Interviewer: The target is a bacterial toxin of the RelE/StbE addiction module family: MNVFWTPTALDDLERIIDYIAERNLVAAIELHDLIQEKTDLLSHSSLMGRSGLVKGTRELVVHPYYVVVYDVANTVRVLRILHTSQQWSH

The starting binder is this nanobody: EVQLVESGGGLVQPGGSLTLSCAASGFTFRNYFMAWYRQAPGKKRELVAGVNLRSKAYYMDSVKGRFTISRDNAKNSVYLQMNSLRAEDTAVYYCAALSFVGPAKHYWGQGTLVTVSS

How does it sit on the toxin?

Designer: It lies against a mostly helical surface. Numbering each chain sequentially, its CDR2 loop meets an acidic stretch, with Asn52 and Tyr58 hydrogen bonding to target Asp18, Arg54 pairing with target Asp11 and Glu14, and Lys56 with target Glu22. Phe33 in CDR1 and framework residues Leu47 and Met60 cover the toxin's hydrophobic patch of Leu25, Val26 and Ile29. CDR3 reaches target residues including Leu13, His32, Asp33 and Gln36. All structures and binding effects here are computed, and would take experiments to confirm.

Interviewer: What happens on changing the binder's tyrosine 58 to phenylalanine, in CDR2?

Designer: It comes out ahead in the prediction and becomes the baseline, the design that further substitutions are built on and compared with. The hydrogen bond to target Asp18 goes, but the ring still rests against Asp18, Ala21, Glu22 and Leu25. Perhaps that bond does not repay the cost of taking the hydroxyl out of water.

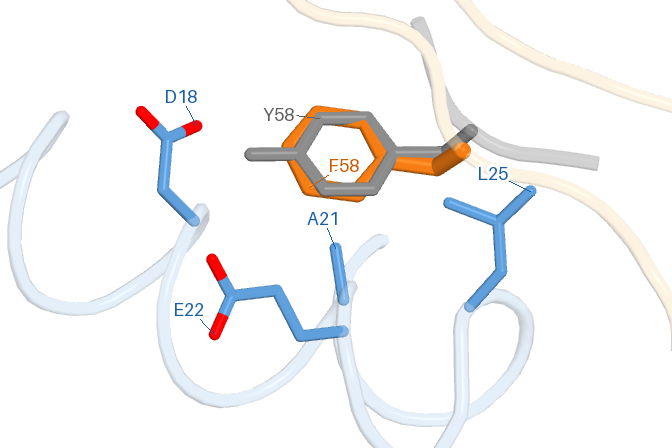
Tyrosine 58 (gray) to phenylalanine (orange), with target Asp18, Ala21, Glu22 and Leu25 in blue. Only one of the repeated predictions is pictured each time, with dashes for its possible hydrogen bonds; the text follows the consensus of the predictions, so the two can differ.

Interviewer: And serine 99 to leucine, in CDR3?

Designer: The modelled interaction gets stronger, so Leu99 is kept. Both residues hydrogen bond to target His32 through the backbone, which leaves the gain unexplained by contacts.

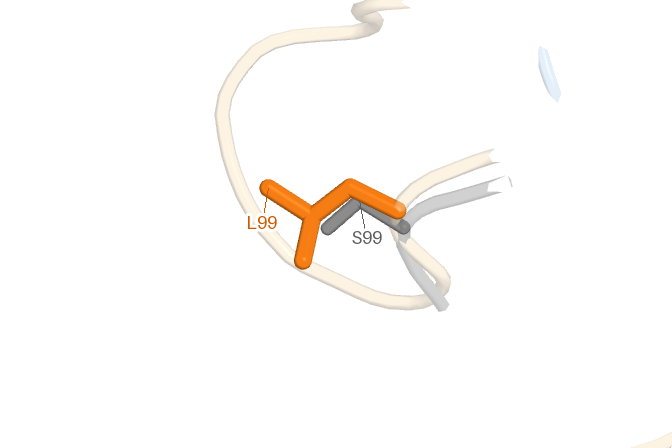
Serine 99 to leucine, with no target residue close enough to draw.

Interviewer: What about valine 101 to glycine, further along that loop?

Designer: The prediction is about level, and the baseline keeps valine. Glycine gives up hydrophobic contact with target Trp5 and Leu10 but makes a backbone hydrogen bond to Gln36. Binder Phe100 loses its backbone bond to target His32 while reaching Ile17, and binder His106 settles against target Asp33. These changes may cancel out.

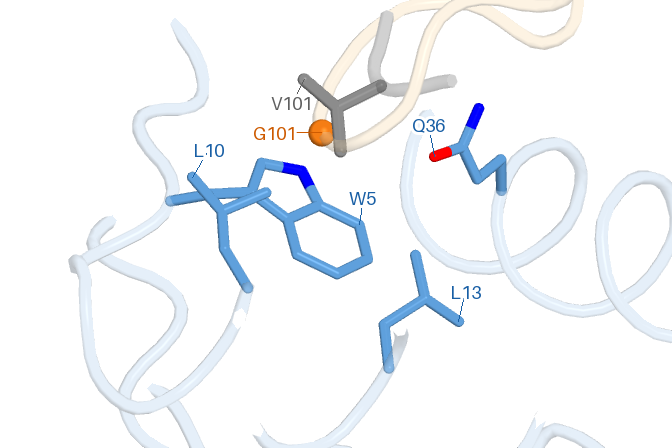
Valine 101 to glycine, with target Trp5, Leu10, Leu13 and Gln36.

Interviewer: How does phenylalanine 100 to lysine fare?

Designer: It is a far poorer predicted binder. The CDR3 phenylalanine lies against target Leu13, Glu14 and His32, with a backbone bond to His32, whereas lysine only grazes His32 and Gln36. A flexible, charged chain probably cannot replace that broad nonpolar surface.

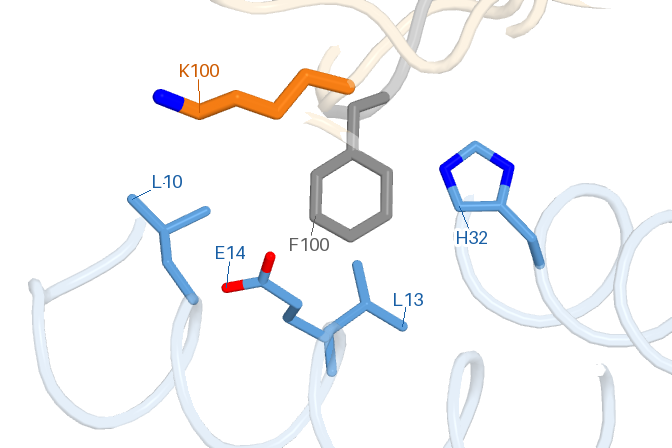
Phenylalanine 100 to lysine, with target Leu10, Leu13, Glu14 and His32.

Interviewer: And tyrosine 59 to phenylalanine, in CDR2?

Designer: Predicted binding hardly moves, so tyrosine stays. Either ring just brushes target Leu25, suggesting the hydroxyl has little to do at the interface.

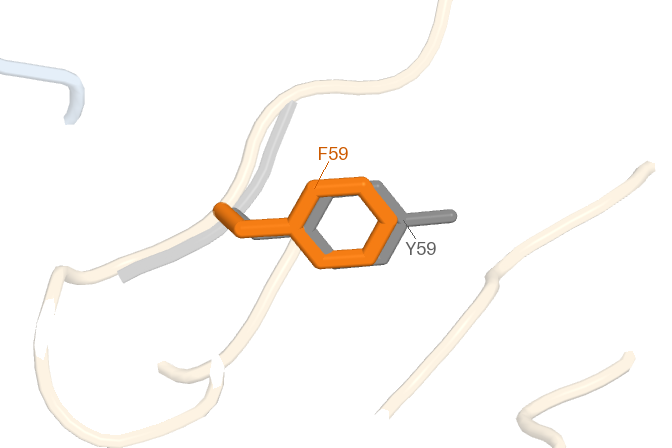
Tyrosine 59 to phenylalanine, with no target residue near enough to show.

Interviewer: What does alanine 104 to threonine do in CDR3?

Designer: It scores alongside the baseline and is not kept. A glancing contact with target Gln36 gives way to a backbone hydrogen bond to Asp40, so an added bond need not improve the prediction.

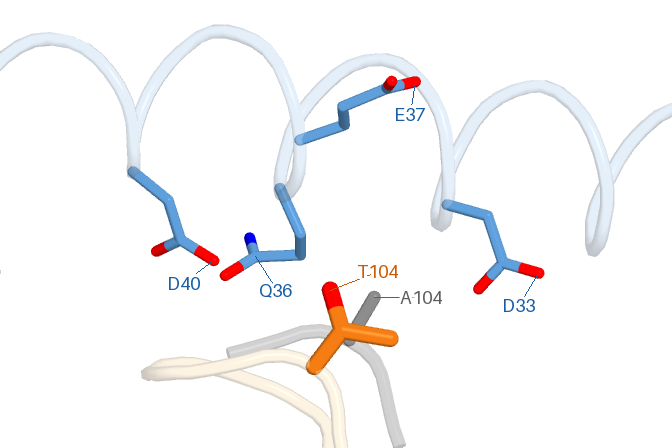
Alanine 104 to threonine, with target Asp33, Gln36, Glu37 and Asp40.

Interviewer: And its neighbor, proline 103 to valine?

Designer: That is expected to hurt. Both residues only skim target Asp40, so the contacts offer no explanation. Proline restricts the backbone and may help hold the loop's shape.

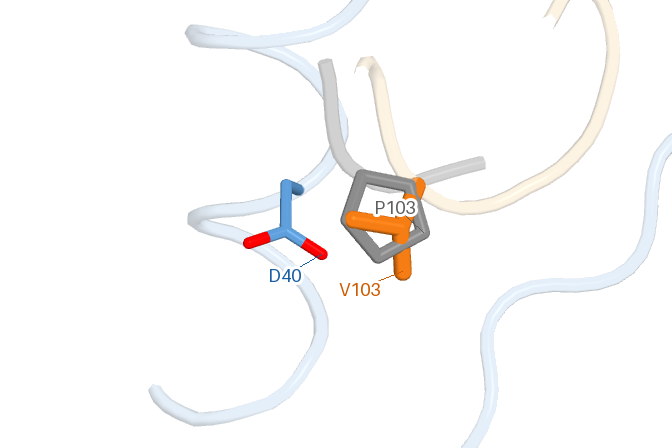
Proline 103 to valine, beside target Asp40.

Interviewer: What about phenylalanine 58 to serine?

Designer: The modelled interaction gets weaker. Serine still meets target Ala21 and Leu25 but loses Asp18 and Glu22. Taken with the tyrosine comparison, this suggests the site rewards a ring spread along the helix more than a hydroxyl.

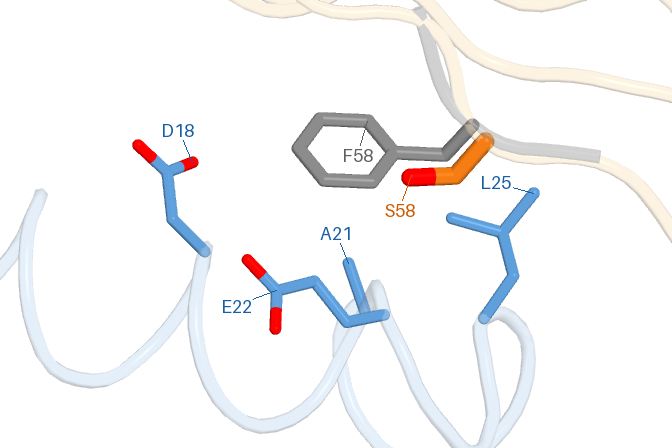
Phenylalanine 58 to serine, with target Asp18, Ala21, Glu22 and Leu25.

Interviewer: How about phenylalanine 100 to tryptophan?

Designer: This design is a better predicted binder and becomes the baseline. Tryptophan retains target Leu13 and His32, trades Glu14 for Ile17, and makes backbone hydrogen bonds to Gln36 as well as His32. The larger ring plausibly fills this hydrophobic site more fully. The Gln36 bond does not appear consistently, so it is weaker evidence.

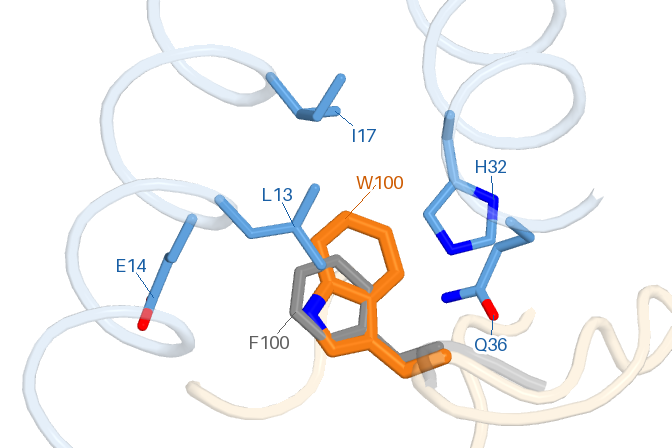
Phenylalanine 100 to tryptophan, with target Leu13, Glu14, Ile17, His32 and Gln36.

Interviewer: And glycine 102 to asparagine, also in CDR3?

Designer: It comes out far behind in the prediction. Glycine's backbone hydrogen bond to target Gln36 is replaced by faint contacts with Val3, Gln36 and Asp40. Binder Ala104 gains contact with target Gln36, but binder Trp100 loses its backbone bond to target His32. A side chain here may distort the loop.

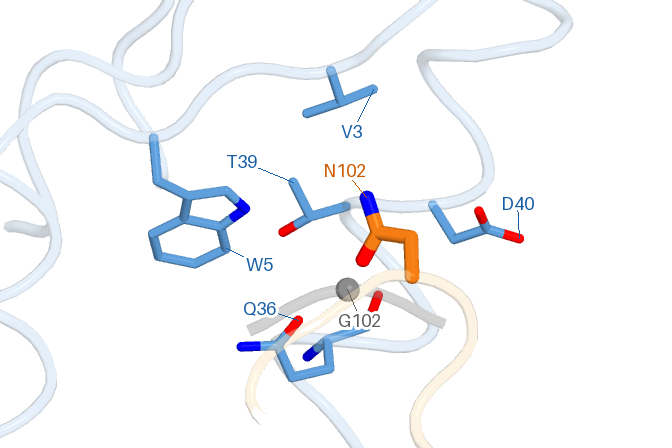
Glycine 102 to asparagine, with target Val3, Trp5, Gln36, Thr39 and Asp40.

Interviewer: What follows from alanine 57 to glycine, in CDR2?

Designer: The prediction is essentially unchanged, and alanine stays. Neither residue keeps any lasting contact with the toxin.

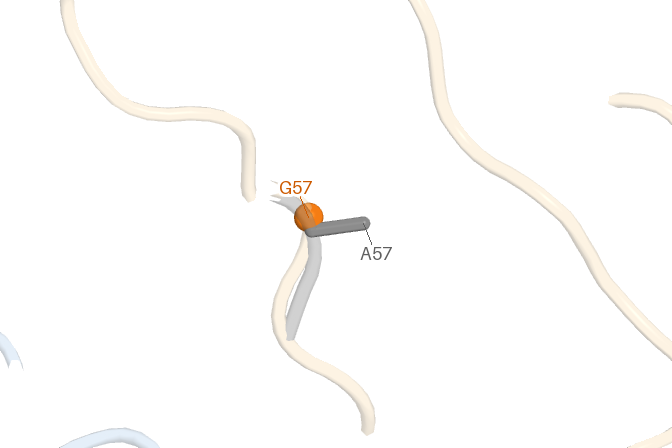
Alanine 57 to glycine, with no target residue within drawing range.

Interviewer: And leucine 98 to arginine, in CDR3?

Designer: That is expected to help, and it joins the baseline. Leucine scarcely reaches target Ile29, while arginine lies along Ile29, His32 and Asp33 and forms a salt bridge with Asp33. Binder His106 loses its hydrogen bond to that aspartate, and binder Leu99 gains a backbone bond to target Gln36. Arginine seems to supply both reach and a complementary charge.

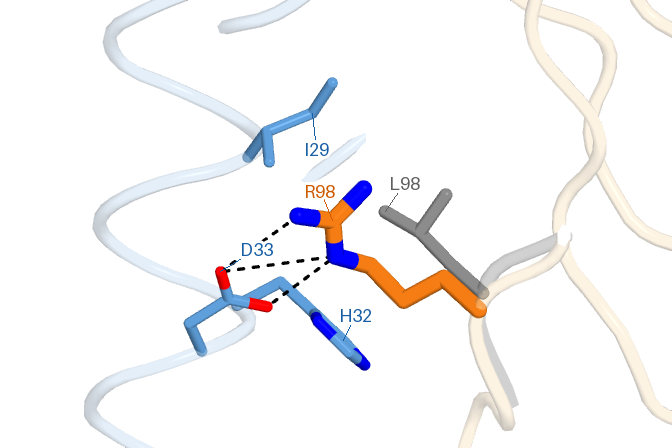
Leucine 98 to arginine, with target Ile29, His32 and Asp33.

Interviewer: What about glycine 102 to lysine?

Designer: The modelled interaction gets much weaker. The backbone bond to target Gln36 dwindles to a light touch. Binder Leu99 also loses its bond to that glutamine, and binder Arg98 no longer lies snugly against target His32 and Asp33. As with asparagine, the disruption spreads, suggesting the loop needs glycine's small size or backbone freedom.

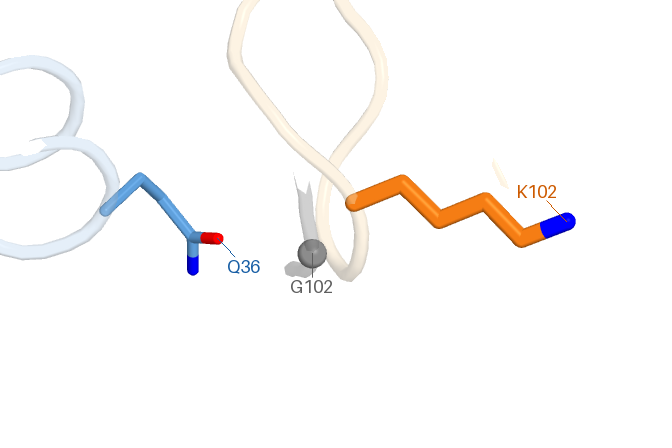
Glycine 102 to lysine, beside target Gln36.

Interviewer: How does tryptophan 100 to leucine compare?

Designer: It scores below the baseline. Leucine keeps target Leu13 and the backbone bond to His32, and picks up Glu14, but loses the ring's contact with Ile17 and His32. New contacts from binder Lys56 to target Glu22 and binder Leu99 to target His32 apparently cannot make up for the smaller side chain.

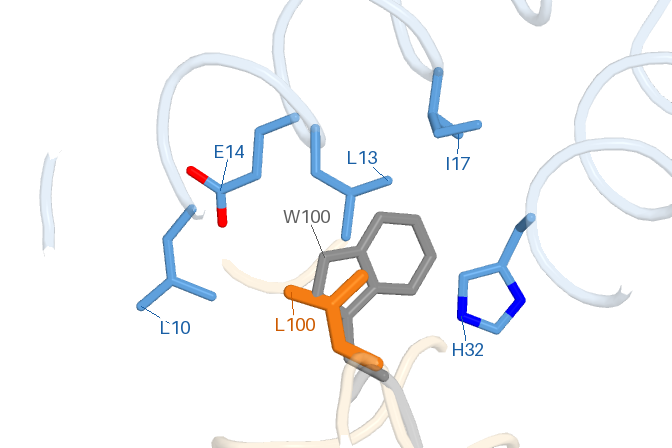
Tryptophan 100 to leucine, with target Leu10, Leu13, Glu14, Ile17 and His32.

Interviewer: And tyrosine 59 to valine?

Designer: It is about even in the prediction, so the baseline stands. The marginal contact with target Leu25 disappears at no evident cost.

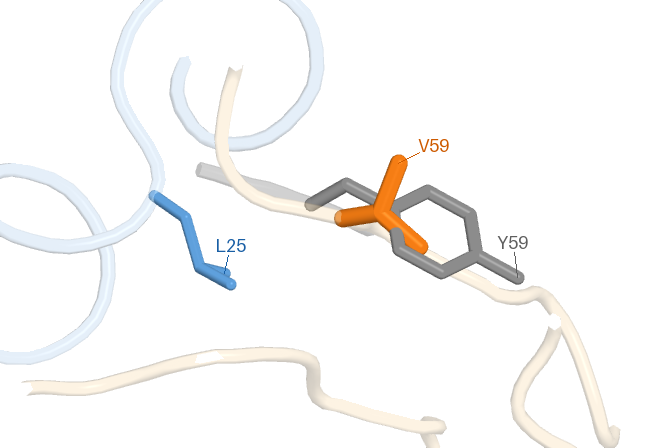
Tyrosine 59 to valine, near target Leu25.

Interviewer: What about tyrosine 59 to asparagine?

Designer: Predicted binding is again much the same, and tyrosine remains. Asparagine also has no stable contact with target Leu25. With aromatic, branched and polar residues faring alike, this position appears peripheral.

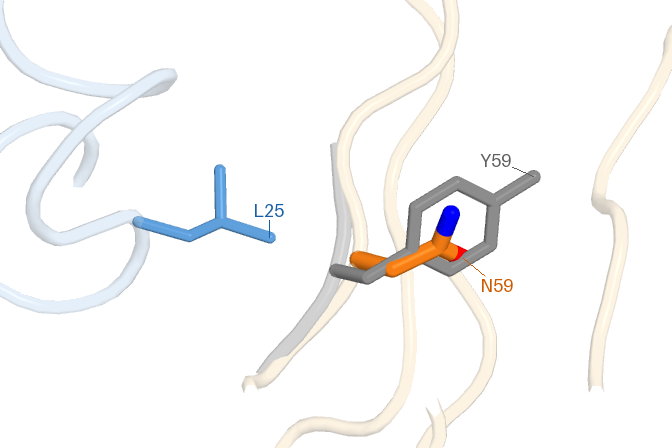
Tyrosine 59 to asparagine, near target Leu25.

Interviewer: What does arginine 98 to proline do?

Designer: It makes a much poorer predicted binder. Proline contacts only target His32, losing Ile29 and the Asp33 salt bridge, and the nanobody shifts on the toxin. Binder Trp100 loses target Ile17 and its backbone bond to His32, while binder Val101 leaves target Trp5. Both the missing charge and proline's constrained backbone could contribute.

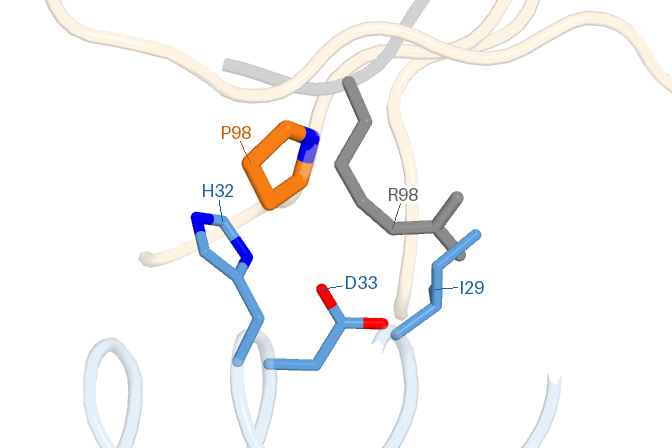
Arginine 98 to proline, with target Ile29, His32 and Asp33.

Interviewer: And tryptophan 100 to methionine?

Designer: This design falls behind in the prediction. Methionine keeps target Leu13, Ile17 and His32, backbone bond included, and binder Lys56 gains contact with target Glu22, so the contacts do not account for the drop. A rigid, flat ring may fit the same partners better than a flexible chain.

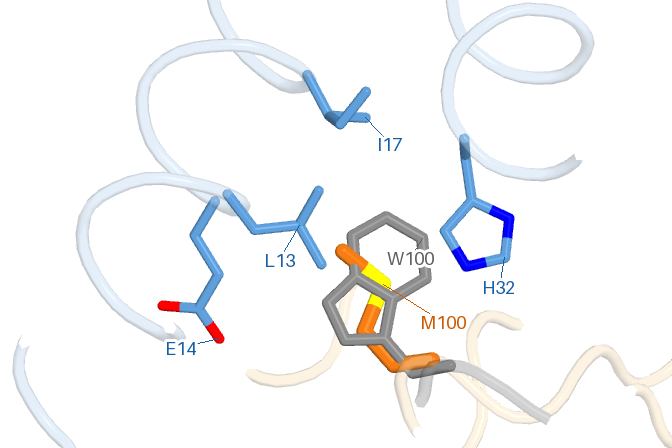
Tryptophan 100 to methionine, with target Leu13, Glu14, Ile17 and His32.

Interviewer: How does valine 101 to glycine fare on the present baseline?

Designer: Here it is expected to hurt. Valine's close fit against target Trp5 and Leu10 becomes a scatter of faint contacts. Binder Trp100 gains target Glu14 but loses its backbone bond to His32, while binder Pro103 and Ala104 gain contacts with target Gln36. The same substitution is neutral without Trp100 and Arg98, where glycine itself bonds to target Gln36, so its effect seems to depend on the surrounding loop.

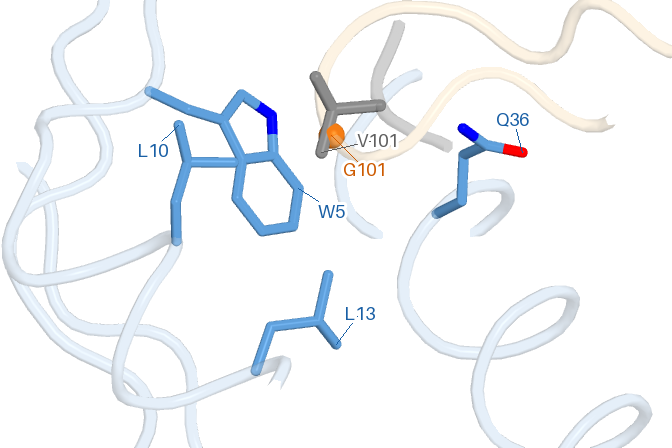
Valine 101 to glycine, with target Trp5, Leu10, Leu13 and Gln36.

Interviewer: Which design ranks highest overall?

Designer: The one combining tyrosine 58 to phenylalanine, leucine 98 to arginine, serine 99 to leucine and phenylalanine 100 to tryptophan. It is a far better predicted binder than the start, with a confidently modelled interface. Its sequence is: EVQLVESGGGLVQPGGSLTLSCAASGFTFRNYFMAWYRQAPGKKRELVAGVNLRSKAFYMDSVKGRFTISRDNAKNSVYLQMNSLRAEDTAVYYCAARLWVGPAKHYWGQGTLVTVSS

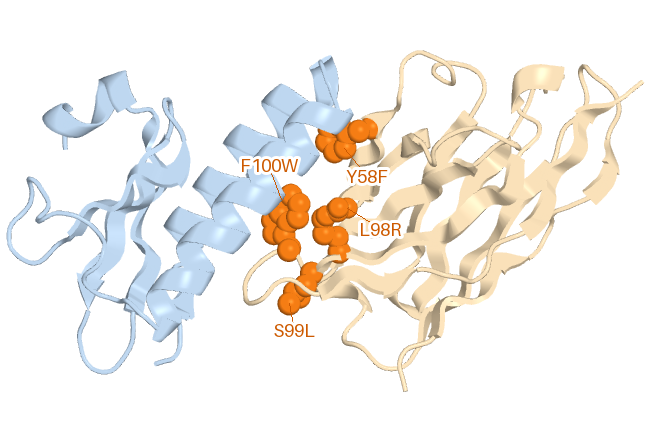
The whole complex, with the target pale blue, the binder pale orange and side chains that differ from the start as orange spheres.

Interviewer: So what does this target want from a binder?

Designer: The predictions favor a closely fitted CDR3. That means a large aromatic at 100 against target Leu13, Ile17 and His32, and a long, positive side chain at 98 to pair with target Asp33. Leucine is preferred to serine at 99, and valine at 101 covers target Trp5 and Leu10. Glycine at 102 and proline at 103 probably support the loop's shape.

In CDR2, they favor a nonpolar ring at 58, while 57 and 59 tolerate the substitutions tried, as does 104 in CDR3. The binder's polar contacts with target Glu14, Asp18 and Glu22 persist, along with its cover of the hydrophobic patch, though no substitution tests the salt bridges there or the framework residues.

The largest predicted losses, and the changes most worth avoiding, come from lysine at 100, proline at 98, and asparagine or lysine at 102. The predictions also disfavor exchanging the ring at 58 or 100 for a smaller, nonaromatic side chain.